# Redesigning a two-helix minibinder against a DUF4224 domain-containing protein from *Dyella* sp.

Target sequence: MIHDALITADELAQVTGYDQDAALKRALTQAGIRWFPGKNGRPWTTISLINAAGGLKVLAQNDDGLYQGNIL

Starting binder: SKKKLLKLQLKKLKAAKKTIKGFIKFLKKMRKRLKKNKKKPKKYKAYLRLVKRMYKQAKKDKRAIDKAIKKVKKKLKKLN

Predicted complex (target, then binder):
Amino acid sequence: MIHDALITADELAQVTGYDQDAALKRALTQAGIRWFPGKNGRPWTTISLINAAGGLKVLAQNDDGLYQGNIL
Amino acid sequence: SKKKLLKLQLKKLKAAKKTIKGFIKFLKKMRKRLKKNKKKPKKYKAYLRLVKRMYKQAKKDKRAIDKAIKKVKKKLKKLN
């Protein structure tokens, strides 16, 4: 339940300190966290989506077969 | 060519480093505010536990990325 529960824009502002939607969207994007526009375009995400943003997953997302496992 | 492949790998690693730094910053803010939040839905305690775990792992990931960048740079230097 908790991994799939929506974290609303108000809750995100409360737990991050990003008080305005534009700043919150930029912070989420810069962190590689997937988010979606909700009612009135306000952003939401989930704990699962935050967890999915790990740096090694960024490498996998952009892998075109040239990066073959002997670096990390 | 070997040199071109390594330069592409370095570019991808630098992009991943930029993203992981943003992720660490986001988790650090979230962790800090969850620790100080006196209103307490039970879920904020659970969020704090998960965020602490994610923060610890993200720092490990950044160290791995930094190490990989050094390794690729070293290989590129040897090809000159």

Every structure and every better-or-worse call below came out of structure prediction, not a measurement, so whether any of these designs really binds is unknown.

## N37→R, R53→M, A68→L

Should the binder carry N37→R, R53→M and A68→L together, its affinity for the target was predicted to fall far below the starting design's. N37, on the binder's first helix, had only grazed the target's Q14, and R53, on the second, had touched nothing steadily. A68, also on the second helix, had packed against the target's I71. The model could not place the new version dependably, so its contacts can't explain the drop or say which replacement caused it. The starting design remained the baseline.

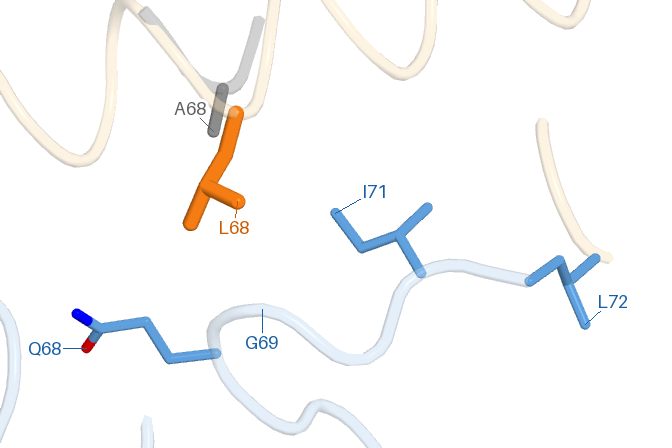
A68→L near the target's Q68, G69, I71 and L72, with the old side chain in gray, the new one in orange and the target in blue. Throughout, dashed lines are the polar contacts of just the one model drawn; the description keeps to bonds found in a majority of the models.

## L8→F, G22→V, Y47→K

According to the prediction, L8→F, G22→V and Y47→K together made the binder far worse at holding the target. L8 and G22, both on helix 1, had made only light contact, with the target's L66 and with its Q30 and A31. Y47, on helix 2, had more to lose: its ring sat against the target's I2, I7 and I47. Lysine puts a charge into that greasy patch, which probably hurt, though no trustworthy pose came back to confirm it. The baseline was unchanged.

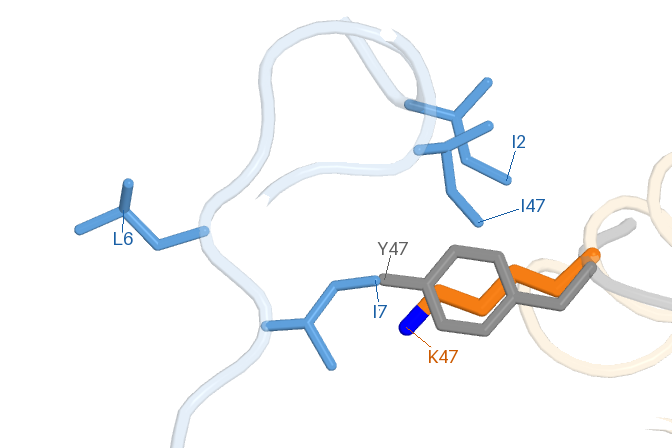
Y47→K laid onto the earlier design's pose, with the target's I2, L6, I7 and I47.

## F23→H, M54→I, A64→V

Predicted affinity after F23→H, M54→I and A64→V stood above that of the baseline. On helix 1, F23 had packed against the target's A31, I33, I50, A53 and G54. H23 kept I33 and A53 and added a side-chain hydrogen bond to the backbone of I50, so it swapped some greasy contact for a polar one, which may have helped. On helix 2, I54 kept the target's N51 but lost I50, while V64 touched I71 lightly where A64 had touched L72. The gain can't be assigned to one replacement. All three were carried forward as the new baseline.

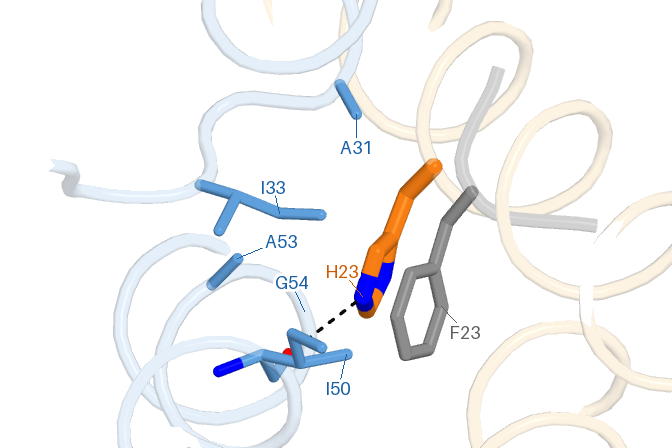
F23→H beside the target's A31, I33, I50, A53 and G54.

## K29→A, V64→G, A68→L

Should the binder carry K29→A, V64→G and A68→L on top of that baseline, its affinity was predicted to fall. K29, on helix 1, had lain along the target's Y18; A29 is too short to do the same and only brushed V15 and T16. On helix 2, G64 lost its light touch on I71, and L68 packed on Y67 instead of I71. The shortened side chain at 29 is a plausible cause, but the three changes came as a set. None was kept.

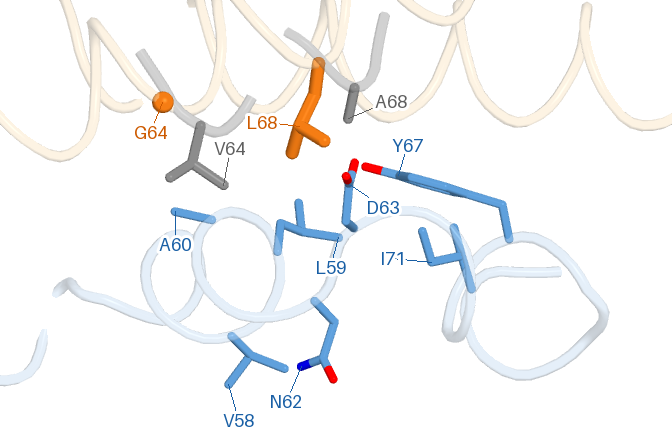
A68→L and V64→G near the target's V58, L59, A60, N62, D63, Y67 and I71.

## K29→R, L34→Q, K75→Y

According to the prediction, K29→R, L34→Q and K75→Y together made the binder far worse at holding the target. On helix 1, K29 had packed on the target's Y18 and L34 on its V15; K75, on helix 2, had no steady partner. Arginine keeps lysine's charge, so the likelier problem is Q34, which sets a polar group against an apolar valine. That is only an inference, since the new pose was too uncertain to read. The baseline stood.

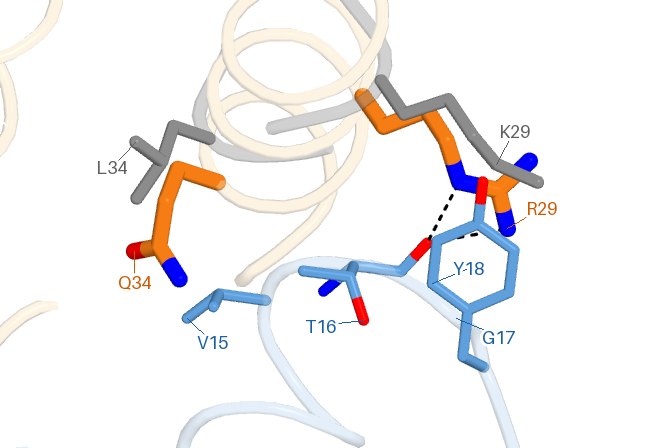
K29→R and L34→Q near the target's V15, T16, G17 and Y18.

## L13→E, R33→F, K75→A

Predicted affinity after L13→E, R33→F and K75→A stood far below that of the baseline. R33, on helix 1, had used its side chain to hydrogen-bond the backbone of the target's Q14 while packing on V15, T16 and G17. F33 packed on Q14 and V15 but cannot replace that side-chain hydrogen bond. E13 lost a light touch on the target's L66, and position 75 was idle before and after. The binder also shifted, with K29 leaving Y18 and L34 leaving V15. The baseline went on without these changes.

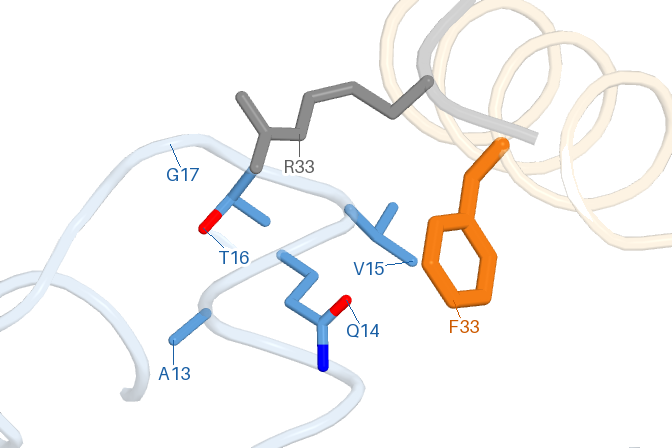
R33→F beside the target's A13, Q14, V15, T16 and G17.

## T19→A, R33→A, Y44→R

Should the binder carry T19→A, R33→A and Y44→R, its affinity was predicted to fall far below the baseline's. T19, on helix 1, had lightly touched the target's Q30, A31 and G32. R33 had its hydrogen bond to the backbone of Q14, and Y44, on helix 2, bonded and packed against the same Q14 while also packing on V15. A33 has no polar group to offer in its side chain, and R44 no ring, so both may have cost something around Q14. With no reliable pose, the blame can't be divided. The baseline held its place.

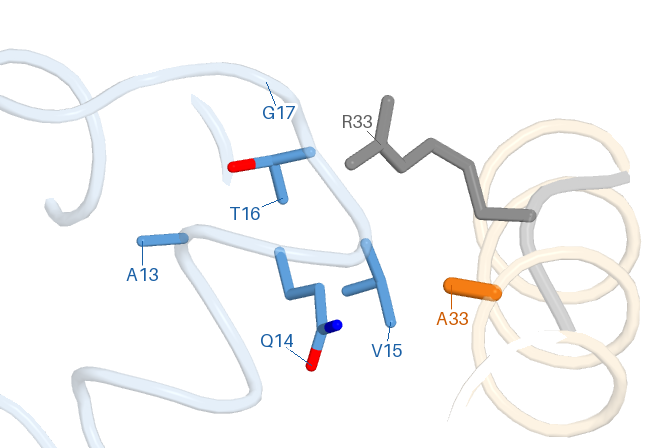
R33→A beside the target's A13, Q14, V15, T16 and G17.

## K12→A, T19→I, R63→A

According to the prediction, K12→A, T19→I and R63→A made the binder far worse at holding the target. Positions 12, on helix 1, and 63, on helix 2, had no steady contact before or after. I19 still only grazed Q30, A31 and G32, adding a light touch on L56. The binder shifted: Y47 let go of the target's I2, while L50 picked it up. These contacts don't account for so large a drop. The baseline was left alone.

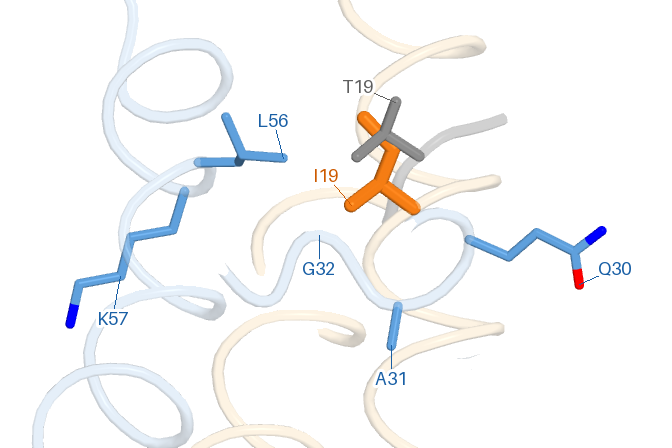
T19→I near the target's Q30, A31, G32, L56 and K57.

## M30→F, R33→W, D61→Y

Predicted affinity after M30→F, R33→W and D61→Y stood far below that of the baseline, even though all three new side chains found partners. F30, on helix 1, packed on the target's V15, I47 and I50, and W33 packed on E11, Q14 and V15 with a hydrogen bond to Q14. On helix 2, Y61 reached L59. Yet the pose shifted, costing K29 its packing on Y18 and F26 its packing on A27 and A31. Three larger side chains may simply have taken too much room. The baseline did not change.

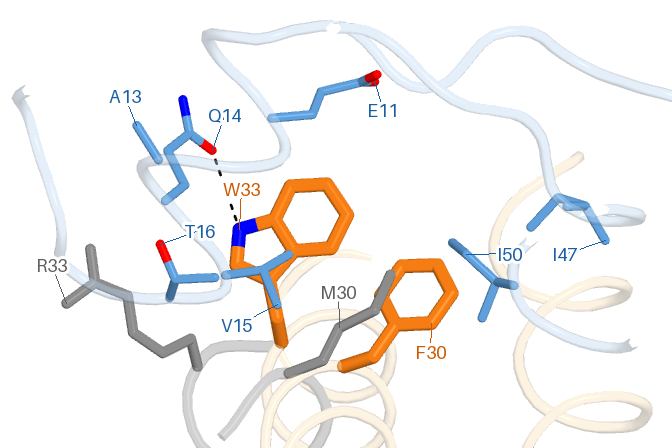
R33→W and M30→F near the target's E11, A13, Q14, V15, T16, I47 and I50.

## I20→S, R33→G, A68→L

Should the binder carry I20→S, R33→G and A68→L, its affinity was predicted to rise above the baseline's. On helix 1, S20 only grazed the target's G55 where I20 had packed on G54. G33 gave up every side-chain contact, but its backbone hydrogen-bonded to the backbone of V15. On helix 2, L68 stayed on I71. Elsewhere, Q9's side chain gained hydrogen bonds to the backbone of N70 and L72, and H23 added packing on G54. Glycine's lack of a side chain may have let the backbones meet, though the gain belongs to the set. All three joined the baseline.

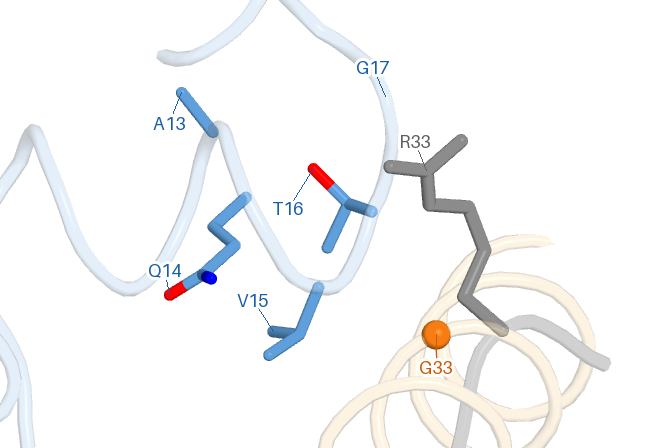
R33→G beside the target's A13, Q14, V15, T16 and G17.

## Y47→Q, L50→V, I65→R

According to the prediction, Y47→Q, L50→V and I65→R made the binder worse at holding the target. All three sit on helix 2. Q47 kept the target's I47 but lost I7, V50 stayed on I47, and R65 kept L56 but lost G55. Q9 also lost its hydrogen bonds to the backbone of N70 and L72. Polar or charged groups at 47 and 65, both facing apolar residues, are a likely part of the cost. The baseline was retained.

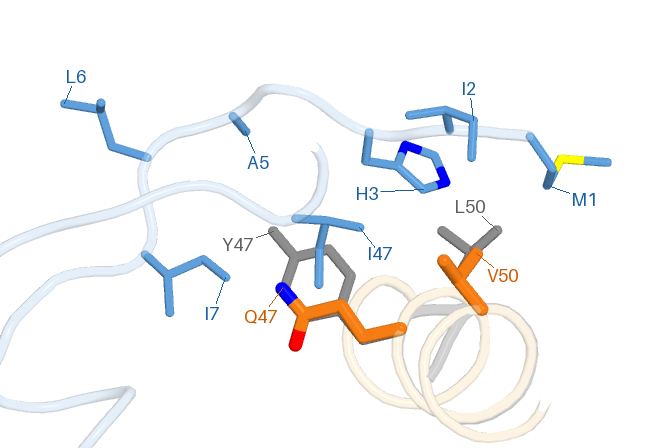
Y47→Q and L50→V near the target's M1, I2, H3, A5, L6, I7 and I47.

## Q9→F, L27→Y, M30→Y

Predicted affinity after Q9→F, L27→Y and M30→Y stood far below that of the baseline. All three lie on helix 1. Q9 had packed on the target's L66 and L72 and hydrogen-bonded to the backbone of N70 and L72; phenylalanine cannot make those bonds. L27 had barely met I50, while M30 had packed on V15, T16 and I50. The new pose was not dependable, so the lost polar group at 9 is only one candidate. The baseline carried on as before.

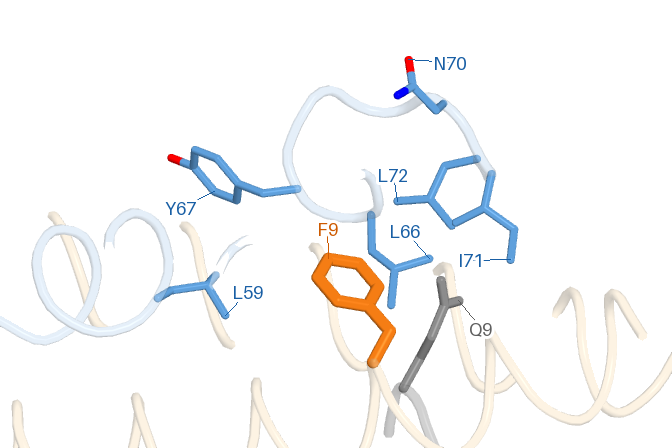
Q9→F near the target's L59, L66, Y67, N70, I71 and L72.

## F26→N, K29→L, R53→Y

Should the binder carry F26→N, K29→L and R53→Y, its affinity was predicted to fall far below the baseline's. F26, on helix 1, had been buried among the target's T16, Y18, A27, L28, A31 and I33. Asparagine is smaller and polar, a poor match for that mostly apolar pocket. K29 had packed on Y18, and R53, on helix 2, had touched nothing steadily. The model lost confidence in the pose, so F26→N is a suspect, not a proven cause. The baseline stayed put.

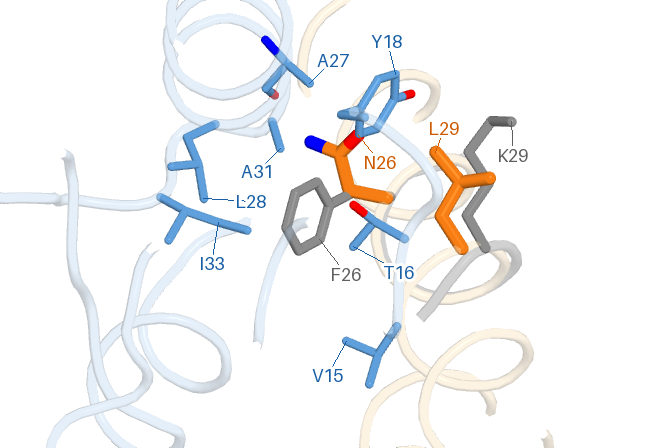
F26→N and K29→L laid onto the earlier design's pose, with the target's V15, T16, Y18, A27, L28, A31 and I33.

## H23→N, G33→W, D61→F

According to the prediction, H23→N, G33→W and D61→F made the binder far worse at holding the target. On helix 1, N23 moved its side-chain hydrogen bond from the backbone of I50 to that of A31 and lost its packing on I33 and G54. W33 packed on E11, Q14 and V15 and bonded to Q14, but the backbone bond to V15 was gone. On helix 2, F61 stayed on L56, as D61 had. The pose shifted too, perhaps because tryptophan needs so much more room than glycine. The baseline was not replaced.

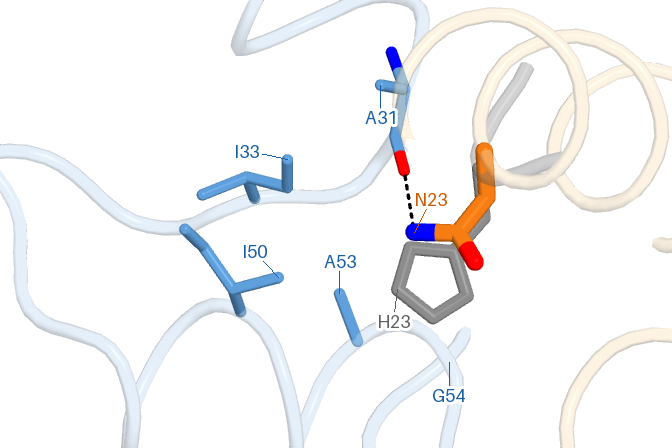
H23→N beside the target's A31, I33, I50, A53 and G54.

## Y47→I, R53→M, L68→M

Predicted affinity after Y47→I, R53→M and L68→M stood about level with that of the baseline. All three are on helix 2. I47 kept the target's I7 but lost I47, M53 was as idle as R53, and M68 held I71 while adding Y67. K43 now packed on E11 and hydrogen-bonded to the backbone of L6, while Q9 lost its packing on L72. Isoleucine and methionine are both apolar, which may be why these positions tolerated them. With no gain, the baseline was kept.

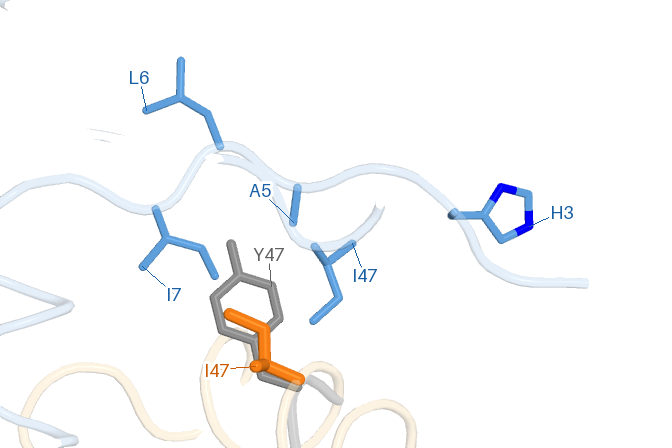
Y47→I near the target's H3, A5, L6, I7 and I47.

## Q9→M, G33→S, Y44→F

Should the binder carry Q9→M, G33→S and Y44→F, its affinity was predicted to fall. On helix 1, M9 packed on the target's L66 and Y67 but lost both hydrogen bonds to the backbone of N70 and L72. S33 packed on V15 without the backbone bond that G33 had made. On helix 2, F44 kept its packing on E11, Q14 and V15 but lost the bond to Q14. The shared thread is lost polar contact, which probably mattered more than the packing that remained. The baseline was unaltered.

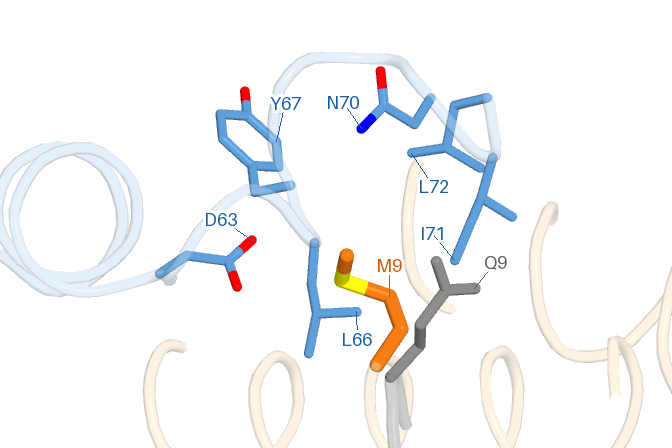
Q9→M near the target's D63, L66, Y67, N70, I71 and L72.

## T19→L, L34→W, D61→M

According to the prediction, T19→L, L34→W and D61→M made the binder far worse at holding the target. On helix 1, T19 had packed on the target's G54 and G55; L19 only skimmed T29, Q30, A31 and G32. W34 kept V15 and added I47, and on helix 2 M61 stayed on L56. L5 and L6 both came away from L72. Leucine may be too bulky beside those two glycines, but the replacements weren't separated. The baseline remained in force.

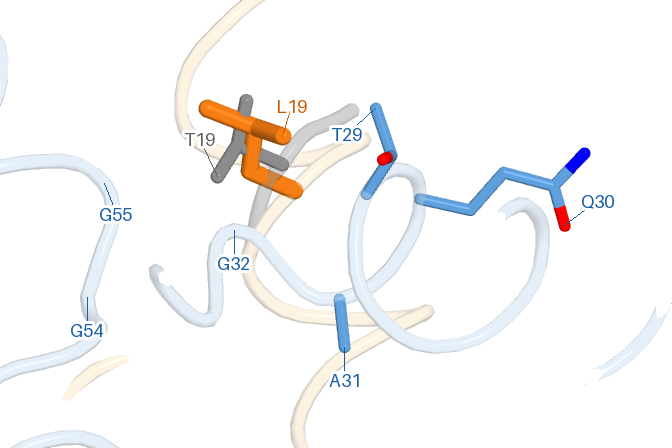
T19→L near the target's T29, Q30, A31, G32, G54 and G55.

## K12→V, L34→Y, I54→L

Predicted affinity after K12→V, L34→Y and I54→L stood below that of the baseline. On helix 1, V12 stayed on the target's L66, and Y34 kept V15 while adding a hydrogen bond to E11. On helix 2, L54 stayed on N51. The losses came elsewhere: M30 dropped V15 and T16, and Q9 dropped L72. The direct contacts don't explain the result. These changes were not adopted.

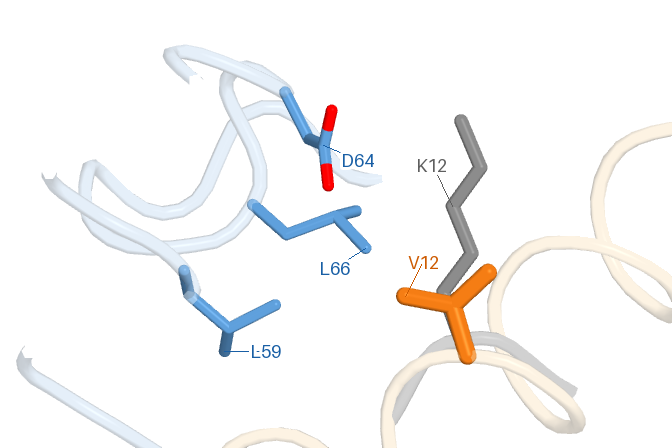
K12→V near the target's L59, D64 and L66.

## The best design

The best design was the one reached with I20→S, R33→G and A68→L, which also carried F23→H, M54→I and A64→V. It was predicted to be far better than the starting binder, with a confident interface.

Final binder: SKKKLLKLQLKKLKAAKKTSKGHIKFLKKMRKGLKKNKKKPKKYKAYLRLVKRIYKQAKKDKRVIDKLIKKVKKKLKKLN

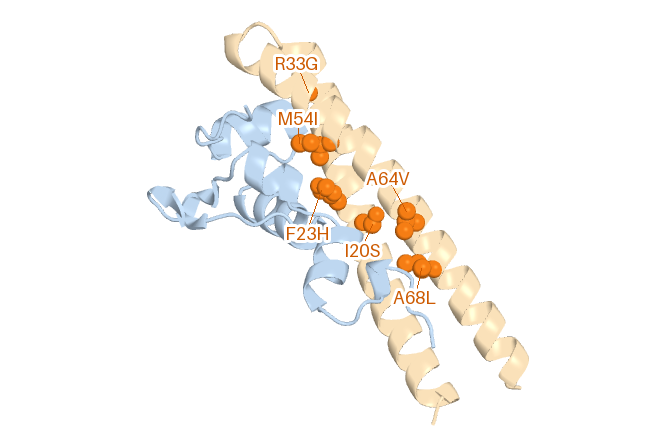
The whole final complex, target in pale blue and binder in pale orange, with the side chains that differ from the start shown as orange spheres.

## What this target wants from a binder

The predictions favored a mostly greasy interface with a few well-placed polar contacts. Nearly every step changed three residues at once, so these lessons are leanings, not proofs.

On helix 1, position 26 appears to want a large apolar ring for the pocket around the target's A27, L28, A31 and I33. Position 23 did well as histidine, which packs there and reaches the backbone of I50; asparagine was in a far worse set. Position 9 favored glutamine, which can both pack and bond to the backbone of N70 and L72, over phenylalanine or methionine. Lysine at 29, against Y18, and leucine at 34, against V15, were never improved on. Nor was threonine at 19.

Position 33 is the subtlest. Glycine was in the best set, and phenylalanine and tryptophan came with shifted poses and large predicted losses. Small size alone isn't a guarantee, though: alanine and serine sat in losing sets too.

On helix 2, position 47 seems to need an apolar face toward the target's I7 and I47. Tyrosine and isoleucine came out about even, while lysine and glutamine were in losing sets. Tyrosine at 44 looks worth keeping for its packing and its bond to Q14. Position 68 accepts leucine or methionine against I71, but leucine there also appeared in two losing sets, so its value depends on its company.

What to avoid, then, is charge or polarity facing the apolar patches, bulk at 33, and trading away the polar contacts at 9 and 44 for grease alone. Extra contacts are no safe guide either: several replacements gained partners while the predicted affinity fell.